# Substitutions in a minibinder against a flavodoxin-like protein

The starting design is a helical, 93-residue minibinder set against a flavodoxin-like domain-containing protein.

Target: MSNKLVAYFSASGVTAKVAETLAEAIGADIFEIEPKVPYTEADLNWMDKKARSTIEMNDPASRPEIAVKRDNMKDYDTIFVGFPIWWYVAPTIINTFLESYDLTGKTIIPFATSGGSGIGKTNERLAPSCKGAKLMDGKVFKSSVGHQELAAWVEGLGL

Starting design: QLKLSKKQKKKAKKMWNVLSSMSGFLELDDKEIKKLYKKFEKVFKELLEKNPGMFDDPVFDIEDDYEYYEKAMKNKNFQKLMSVFANQFFFSV

Co-folded model of the target and the binder:
């Protein structure tokens, strides 16, 4: 029985693949942070200032709803949280996820995918949603990242 | 004139990193990213050739990634680059 969870949001499936590889590499349980209202292609159009994702990310207090709440979160002492980088931070649905549970005493470890950007201000923007938890520095991975690299990264975290 | 210098390629890459942080762009696999970056670099080169000095603003010399991002997003020449690139690859006919 694993005491580690890999939770992730993925709009197109690329982050999902990284999350699956990570969970396999470290023997963690896995959970999709699924939006209650799925994002359409139009919702993701970064050039449209009226697109849903643009509106959400211009409002740091936005909290998109999640379709399914994970049971038994108290079983996990370590939660990896995966997402695509949006506007140099995490999508605010990640804040919805973190705020849905009592994280006291847990370790929260972000991981992300991007087209080339770094992690940006992600930890700063997630920290208010991680009350009582240890929020570690996150890392961006290429979509092609393998089991060995991910396992080595987690081993280096000293958990 | 026909090829970007190493310094100009580095500048293009930093601009790409900002653009690639935007939503809706973000979950391409590594091969798609590489392919799309080459198209972006071509647009960068074409604009620079037509407008020498277009990217000489000191904002593009900022080393801190987040400060670079915030100020580049407000720069008219960076916005022009984003618009031309988007029109060729996201909003074309």
């Amino acid at each position: 029985m694993s005491n580690k969870l890999v939770a992730y949001f993925s709009a197109s499936g690329v982050t999902a693949k990284v999350a699956e590889t990570l969970a396999e590499a470290i023997g963690a349980d896995i959970f999709e942070i699924e939006p209650k209202v799925p994002y359409t292609e139009a919702d993701l159009n970064w050039m449209d200032k009226k697109a849903r994702s643009t509106i959400e990310m211009n409002d740091p207090a936005s909290r998109p709803e999640i379709a399914v709440k994970r049971d038994n979160m108290k079983d996990y002492d370590t939660i990896f949280v995966g997402f695509p980088i949006w506007w140099y931070v995490a999508p605010t649905i990640i804040n919805t996820f973190l705020e849905s549970y009592d994280l006291t005493g847990k370790t929260i470890i972000p991981f992300a995918t991007s087209g080339g950007s770094g992690i940006g201000k992600t930890n700063e923007r997630l920290a208010p949603s991680c009350k009582g938890a240890k929020l570690m520095d996150g890392k961006v991975f290429k979509s092609s990242v393998g089991h060995q690299e991910l396992a080595a990264w987690v081993e280096g975290l000293g958990l | 004139q026909l090829k970007l210098s190493k310094k100009q390629k580095k500048k293009a890459k930093k601009m790409w990193n900002v653009l690639s942080s935007m939503s809706g762009f973000l979950e391409l696999d590594d091969k798609e990213i590489k392919k799309l970056y080459k198209k972006f670099e071509k647009v960068f080169k074409e604009l620079l050739e037509k407008n020498p000095g277009m990217f000489d603003d000191p904002v593009f010399d900022i080393e801190d990634d987040y400060e670079y991002y915030e100020k580049a997003m407000k720069n008219k020449n960076f916005q022009k680059l984003m618009s031309v690139f988007a029109n060729q690859f996201f909003f074309s006919v």

The binder's first helix lies against target loops bearing Trp46, Trp86 to Tyr88, and Gly115 to Ser117. Binder Glu27 reaches the target's Ser10 to Thr15 segment, Asp30 meets target Ser143 and Ser144, and later helices touch target Tyr88 and Met47. All structures and outcomes here are computed, not measured.

## 1. E27R

What follows from reversing the charge at binder position 27?

Result: Predicted affinity decreases sharply. Glu27 hydrogen-bonds to target Ser10, Thr15 and the nearby backbone, a site that appears suited to a carboxylate. The arginine variant cannot be placed reliably, so its contacts are unknown.

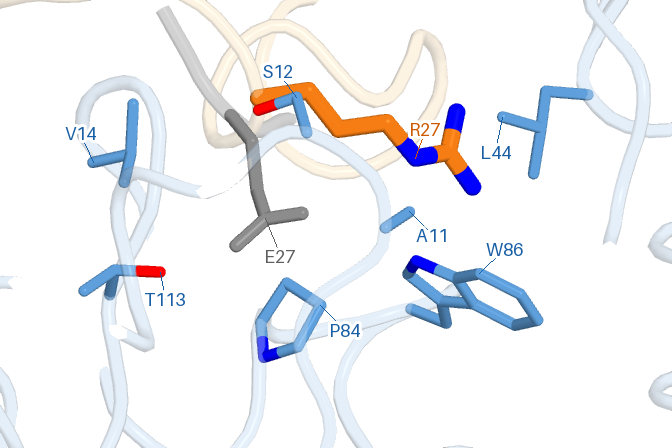
E27R, overlaid on the earlier pose near target Ala11, Ser12 and Val14, with the old side chain gray, the new orange and target residues blue. Dashes in these pictures mark polar contacts in a single prediction; the description keeps to bonds found in a majority of the models.

## 2. I33E

Can glutamate replace the binder's Ile33?

Result: The substitution is expected to reduce affinity. Both side chains rest against target Gly115, so the likely cost is placing a charge where it finds no partner.

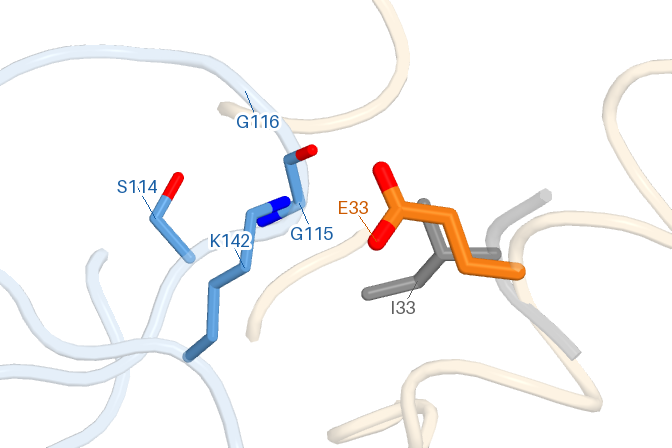
I33E beside target Gly115 and Lys142.

## 3. D30N

Does it matter if binder Asp30 becomes a neutral amide?

Result: This variant comes out behind in the prediction. Aspartate hydrogen-bonds to the side chains and backbone of target Ser143 and Ser144. Asparagine keeps only part of that network, suggesting that this loop prefers a carboxylate.

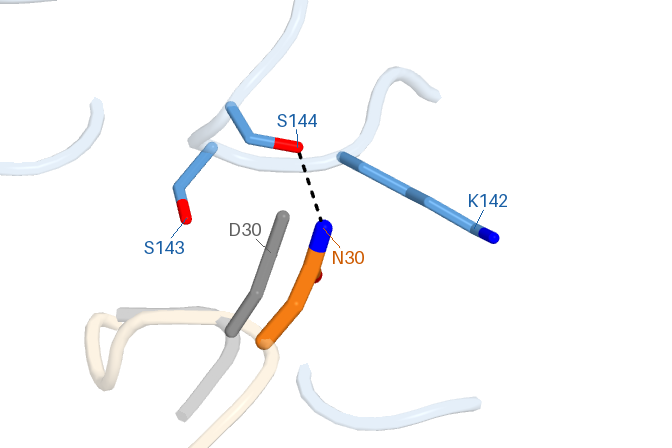
D30N beside target Lys142, Ser143 and Ser144.

## 4. S23Q, D30E and Y66E

How do these substitutions in separate helices fare together?

Result: They are predicted to weaken binding. Gln23 touches target Trp46 but lacks serine's hydrogen bond to target Ser53. Glu30 retains most of aspartate's bonds, while Glu66 gives up target Tyr88 and forms a salt bridge with target Lys121. No one change can be blamed.

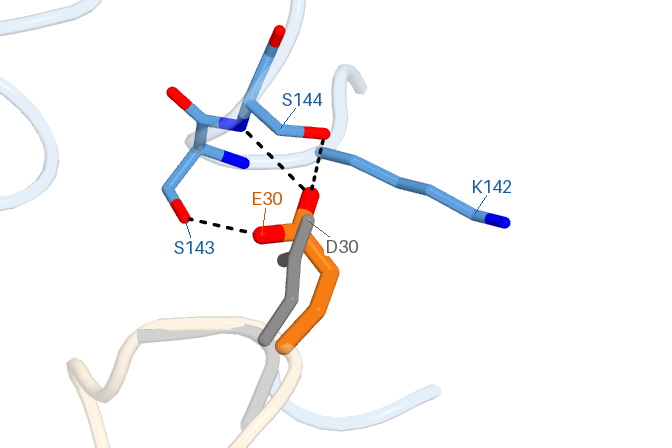
D30E beside target Lys142, Ser143 and Ser144.

## 5. S21H, L26S and Y66E

What if Y66E comes with S21H and L26S?

Result: Predicted affinity decreases. His21 adds a hydrogen bond to target Ser117, and Ser26 bonds to target Ile85 and Thr113. However, Glu66 again leaves target Tyr88, and binder Ser20 loses its bond to target Gly116. Y66E is a suspect, but is never tested alone.

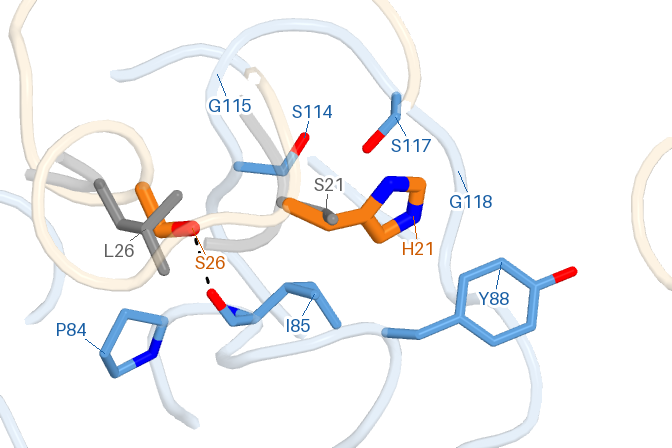
S21H and L26S among target Pro84, Ile85, Tyr88 and Ser117.

## 6. N17I, S20H and S23Y

What does more bulk along the binder's first helix do?

Result: The combination is expected to reduce affinity. Ile17 adds contact with target Ser117, His20 bonds to the target backbone at Gly115 instead of Gly116 and Ser117, and Tyr23 trades target Ser53 for Trp46. Binder Trp16 also loses its hydrogen bond. Crowding is plausible, though the effects cannot be separated.

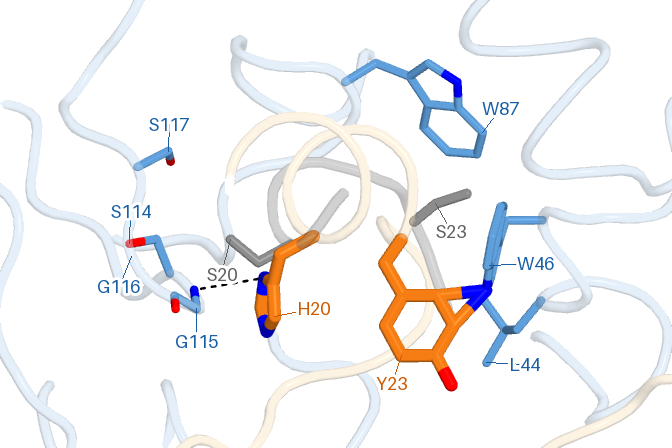
S20H and S23Y near target Trp46 and Gly115 to Ser117.

## 7. S21Q

How does glutamine compare with serine at binder position 21?

Result: It comes out behind in the prediction. Gln21 hydrogen-bonds to target Trp87, Tyr88 and Ser117, but the backbone-to-backbone bond with Trp87 disappears, as do bonds from binder Trp16 and Ser20 to target Gly115 and Gly116. The longer side chain may shift the helix.

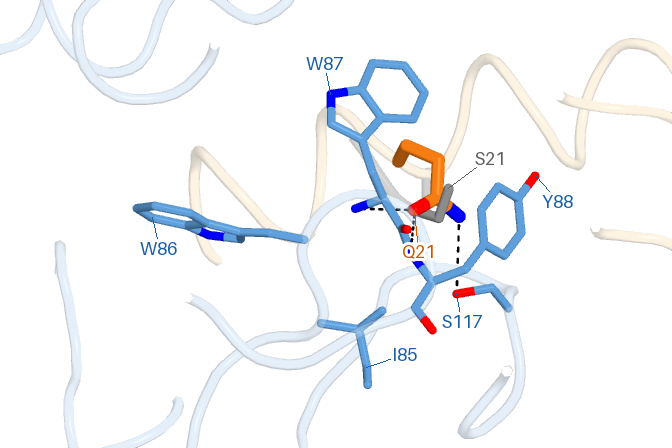
S21Q beside target Trp87, Tyr88 and Ser117.

## 8. F25Q

What happens when the binder's aromatic Phe25 becomes a polar glutamine?

Result: Predicted affinity increases greatly, and this variant replaces the starting design as the running best. Phenylalanine leans on target Trp46, whereas glutamine lies against target Leu44 and Asn45. A slimmer, polar side chain may suit this loop, although the contacts alone do not explain so large a gain.

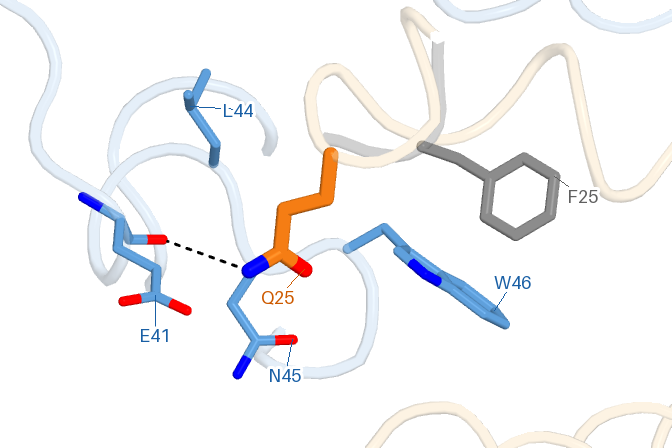
F25Q beside target Leu44, Asn45 and Trp46.

## 9. E27Q

With Gln25 carried forward, does binder Glu27 need its charge?

Result: Removing it is predicted to weaken binding. Glutamine touches target Ala11 but loses the hydrogen bonds to the Ser10 to Thr15 segment. Since the shapes are similar, the carboxylate probably matters, consistent with E27R.

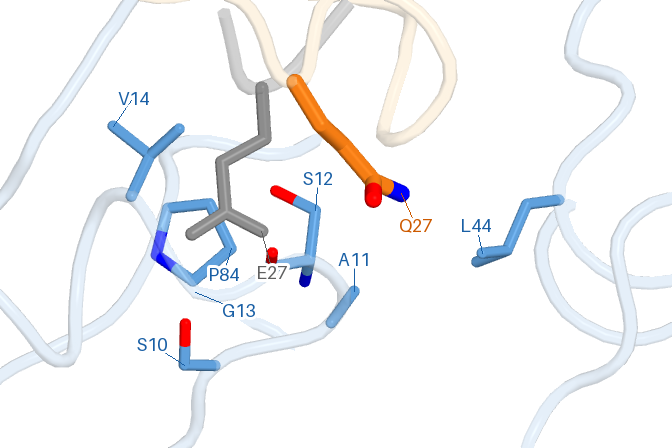
E27Q beside target Ser10, Ala11 and Ser12.

## 10. D29H

What is the effect of histidine in place of the binder's loop residue Asp29?

Result: The variant falls far behind in the prediction. Aspartate only grazes target Val14 and Ser143. Histidine settles against Val14, while binder Tyr66 moves from target Tyr88 and Lys121 to Asn58. This hints at a wider shift, as the local contacts explain little.

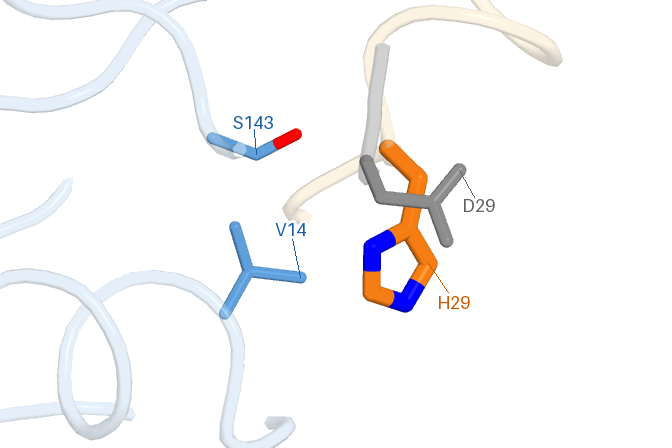
D29H near target Val14 and Ser143.

## 11. D30T

Can threonine stand in for binder Asp30?

Result: Predicted affinity decreases. Threonine still hydrogen-bonds to target Ser143 but loses Ser144 and Lys142. As with asparagine, a neutral side chain seems unable to sustain the full network.

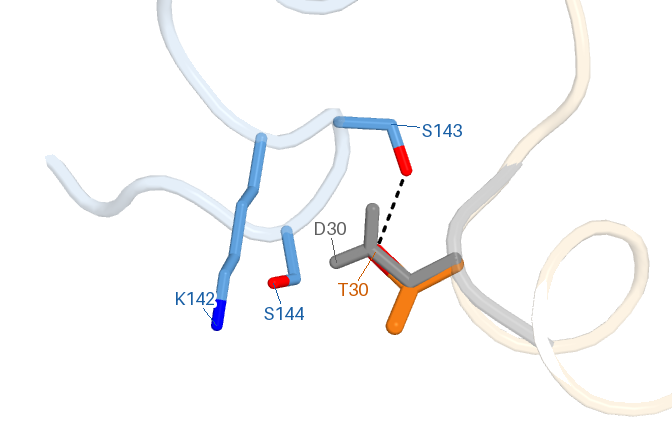
D30T beside target Lys142, Ser143 and Ser144.

## 12. M22L

How does a branched leucine fare in place of binder Met22?

Result: It is expected to enhance affinity, and joins Gln25 in the running best. Methionine's packing against target Trp46 and Trp87 gives way to a hydrogen bond from the Leu22 backbone to Trp87. Binder Gly24 gains a bond to target Trp86, and Gln25 reaches target Trp46, so the helix may seat better.

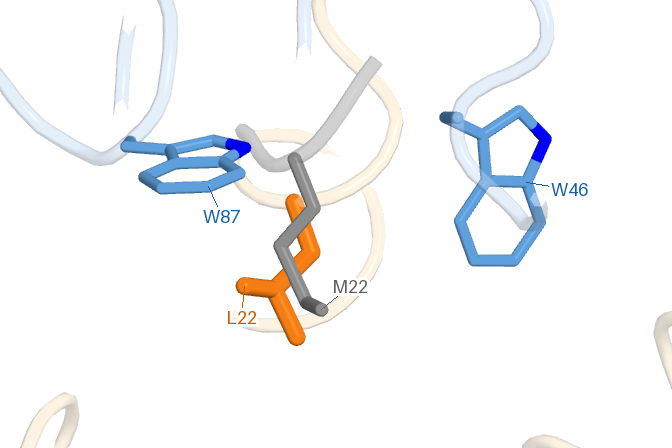
M22L beside target Trp46 and Trp87.

## 13. L26W

What does a large aromatic ring do at binder position 26?

Result: Tryptophan is predicted to weaken binding. Like leucine, it touches target Trp46, but binder Gly24 loses its bond to target Trp86. The added bulk may disturb the neighboring backbone.

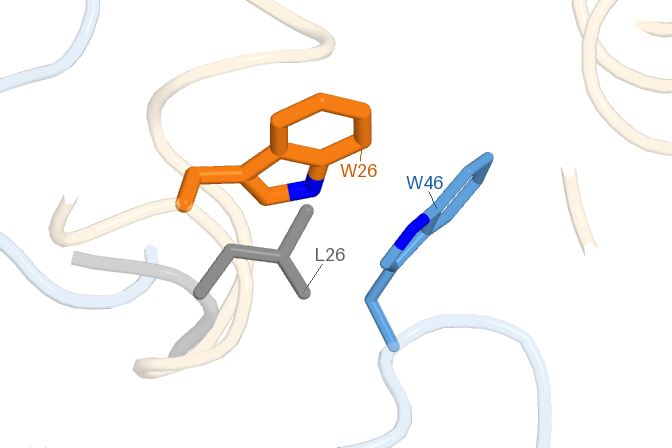
L26W beside target Trp46.

## 14. S23M, D65E and F90M

What comes of introducing two methionines and a longer acid?

Result: The variant comes out ahead in the prediction and becomes the running best. Asp65 hardly reaches target Tyr88, whereas Glu65 hydrogen-bonds to it and to the backbone of target Gly118. Met90 rests on target Met47, which phenylalanine only brushes, and Met23 keeps serine's current contact with target Trp46. Any of these substitutions may contribute.

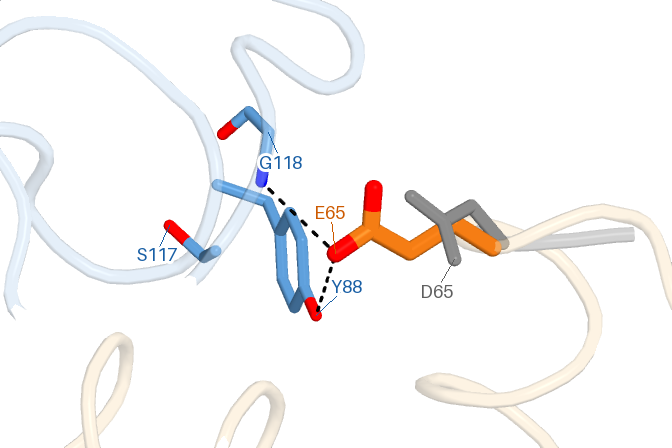
D65E beside target Tyr88, Ser117 and Gly118.

## 15. N17R

Does a positive charge at binder position 17 make a difference?

Result: Predicted affinity is essentially unchanged, and the running best keeps Asn17. Both side chains lie against target Gly116 and Ser117, and the charge finds no new partner.

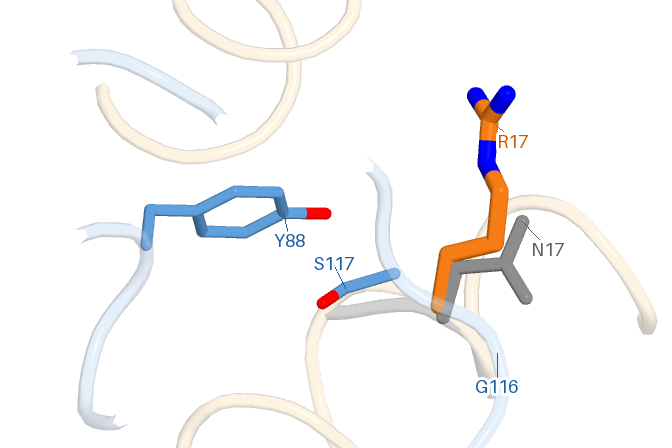
N17R near target Tyr88, Gly116 and Ser117.

## 16. Q25L

How does a hydrophobic leucine compare with binder Gln25?

Result: It is expected to reduce affinity. In the running best, Gln25 hydrogen-bonds to target Ser53. Leucine packs among the same neighbors but cannot make that bond, and binder Ser21 loses bonds to the backbone of target Trp87 and Tyr88. Together with F25Q, this suggests a preference for polarity here.

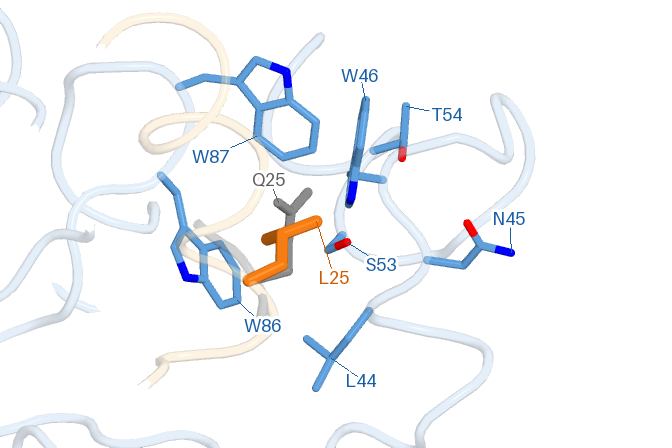
Q25L among target Leu44, Trp46, Ser53 and Trp86.

## What this target wants from a binder

The best design overall is variant 14, which carries M22L, S23M, F25Q, D65E and F90M. It comes out far ahead of the start in the prediction, with a confidently modelled interface.

Final design: QLKLSKKQKKKAKKMWNVLSSLMGQLELDDKEIKKLYKKFEKVFKELLEKNPGMFDDPVFDIEDEYEYYEKAMKNKNFQKLMSVFANQFMFSV

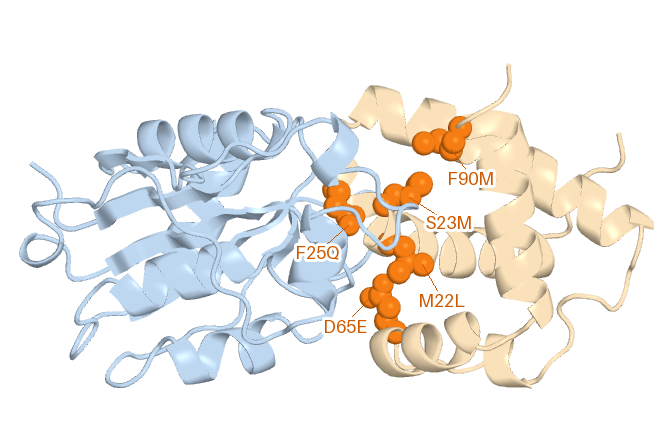
The final complex, with the target pale blue, the binder pale orange and side chains that differ from the start as orange spheres.

The predictions favor acidic anchors on the binder: Glu27 for the target's Ser10 to Thr15 segment, and Asp30 for its Ser143 and Ser144. Near the target's tryptophans, they favor a polar glutamine at binder position 25, leucines at 22 and 26, and a small serine at 21. Binder Met23, Glu65 and Met90 are supported only as a group, while position 17 accepts asparagine or arginine.

They disfavor neutralizing either anchor, reversing the charge at 27, and placing histidine at 29, glutamate at 33 or hydrophobic residues at 25. They also caution against extra bulk at 21 or 26, where larger side chains come with lost backbone hydrogen bonds.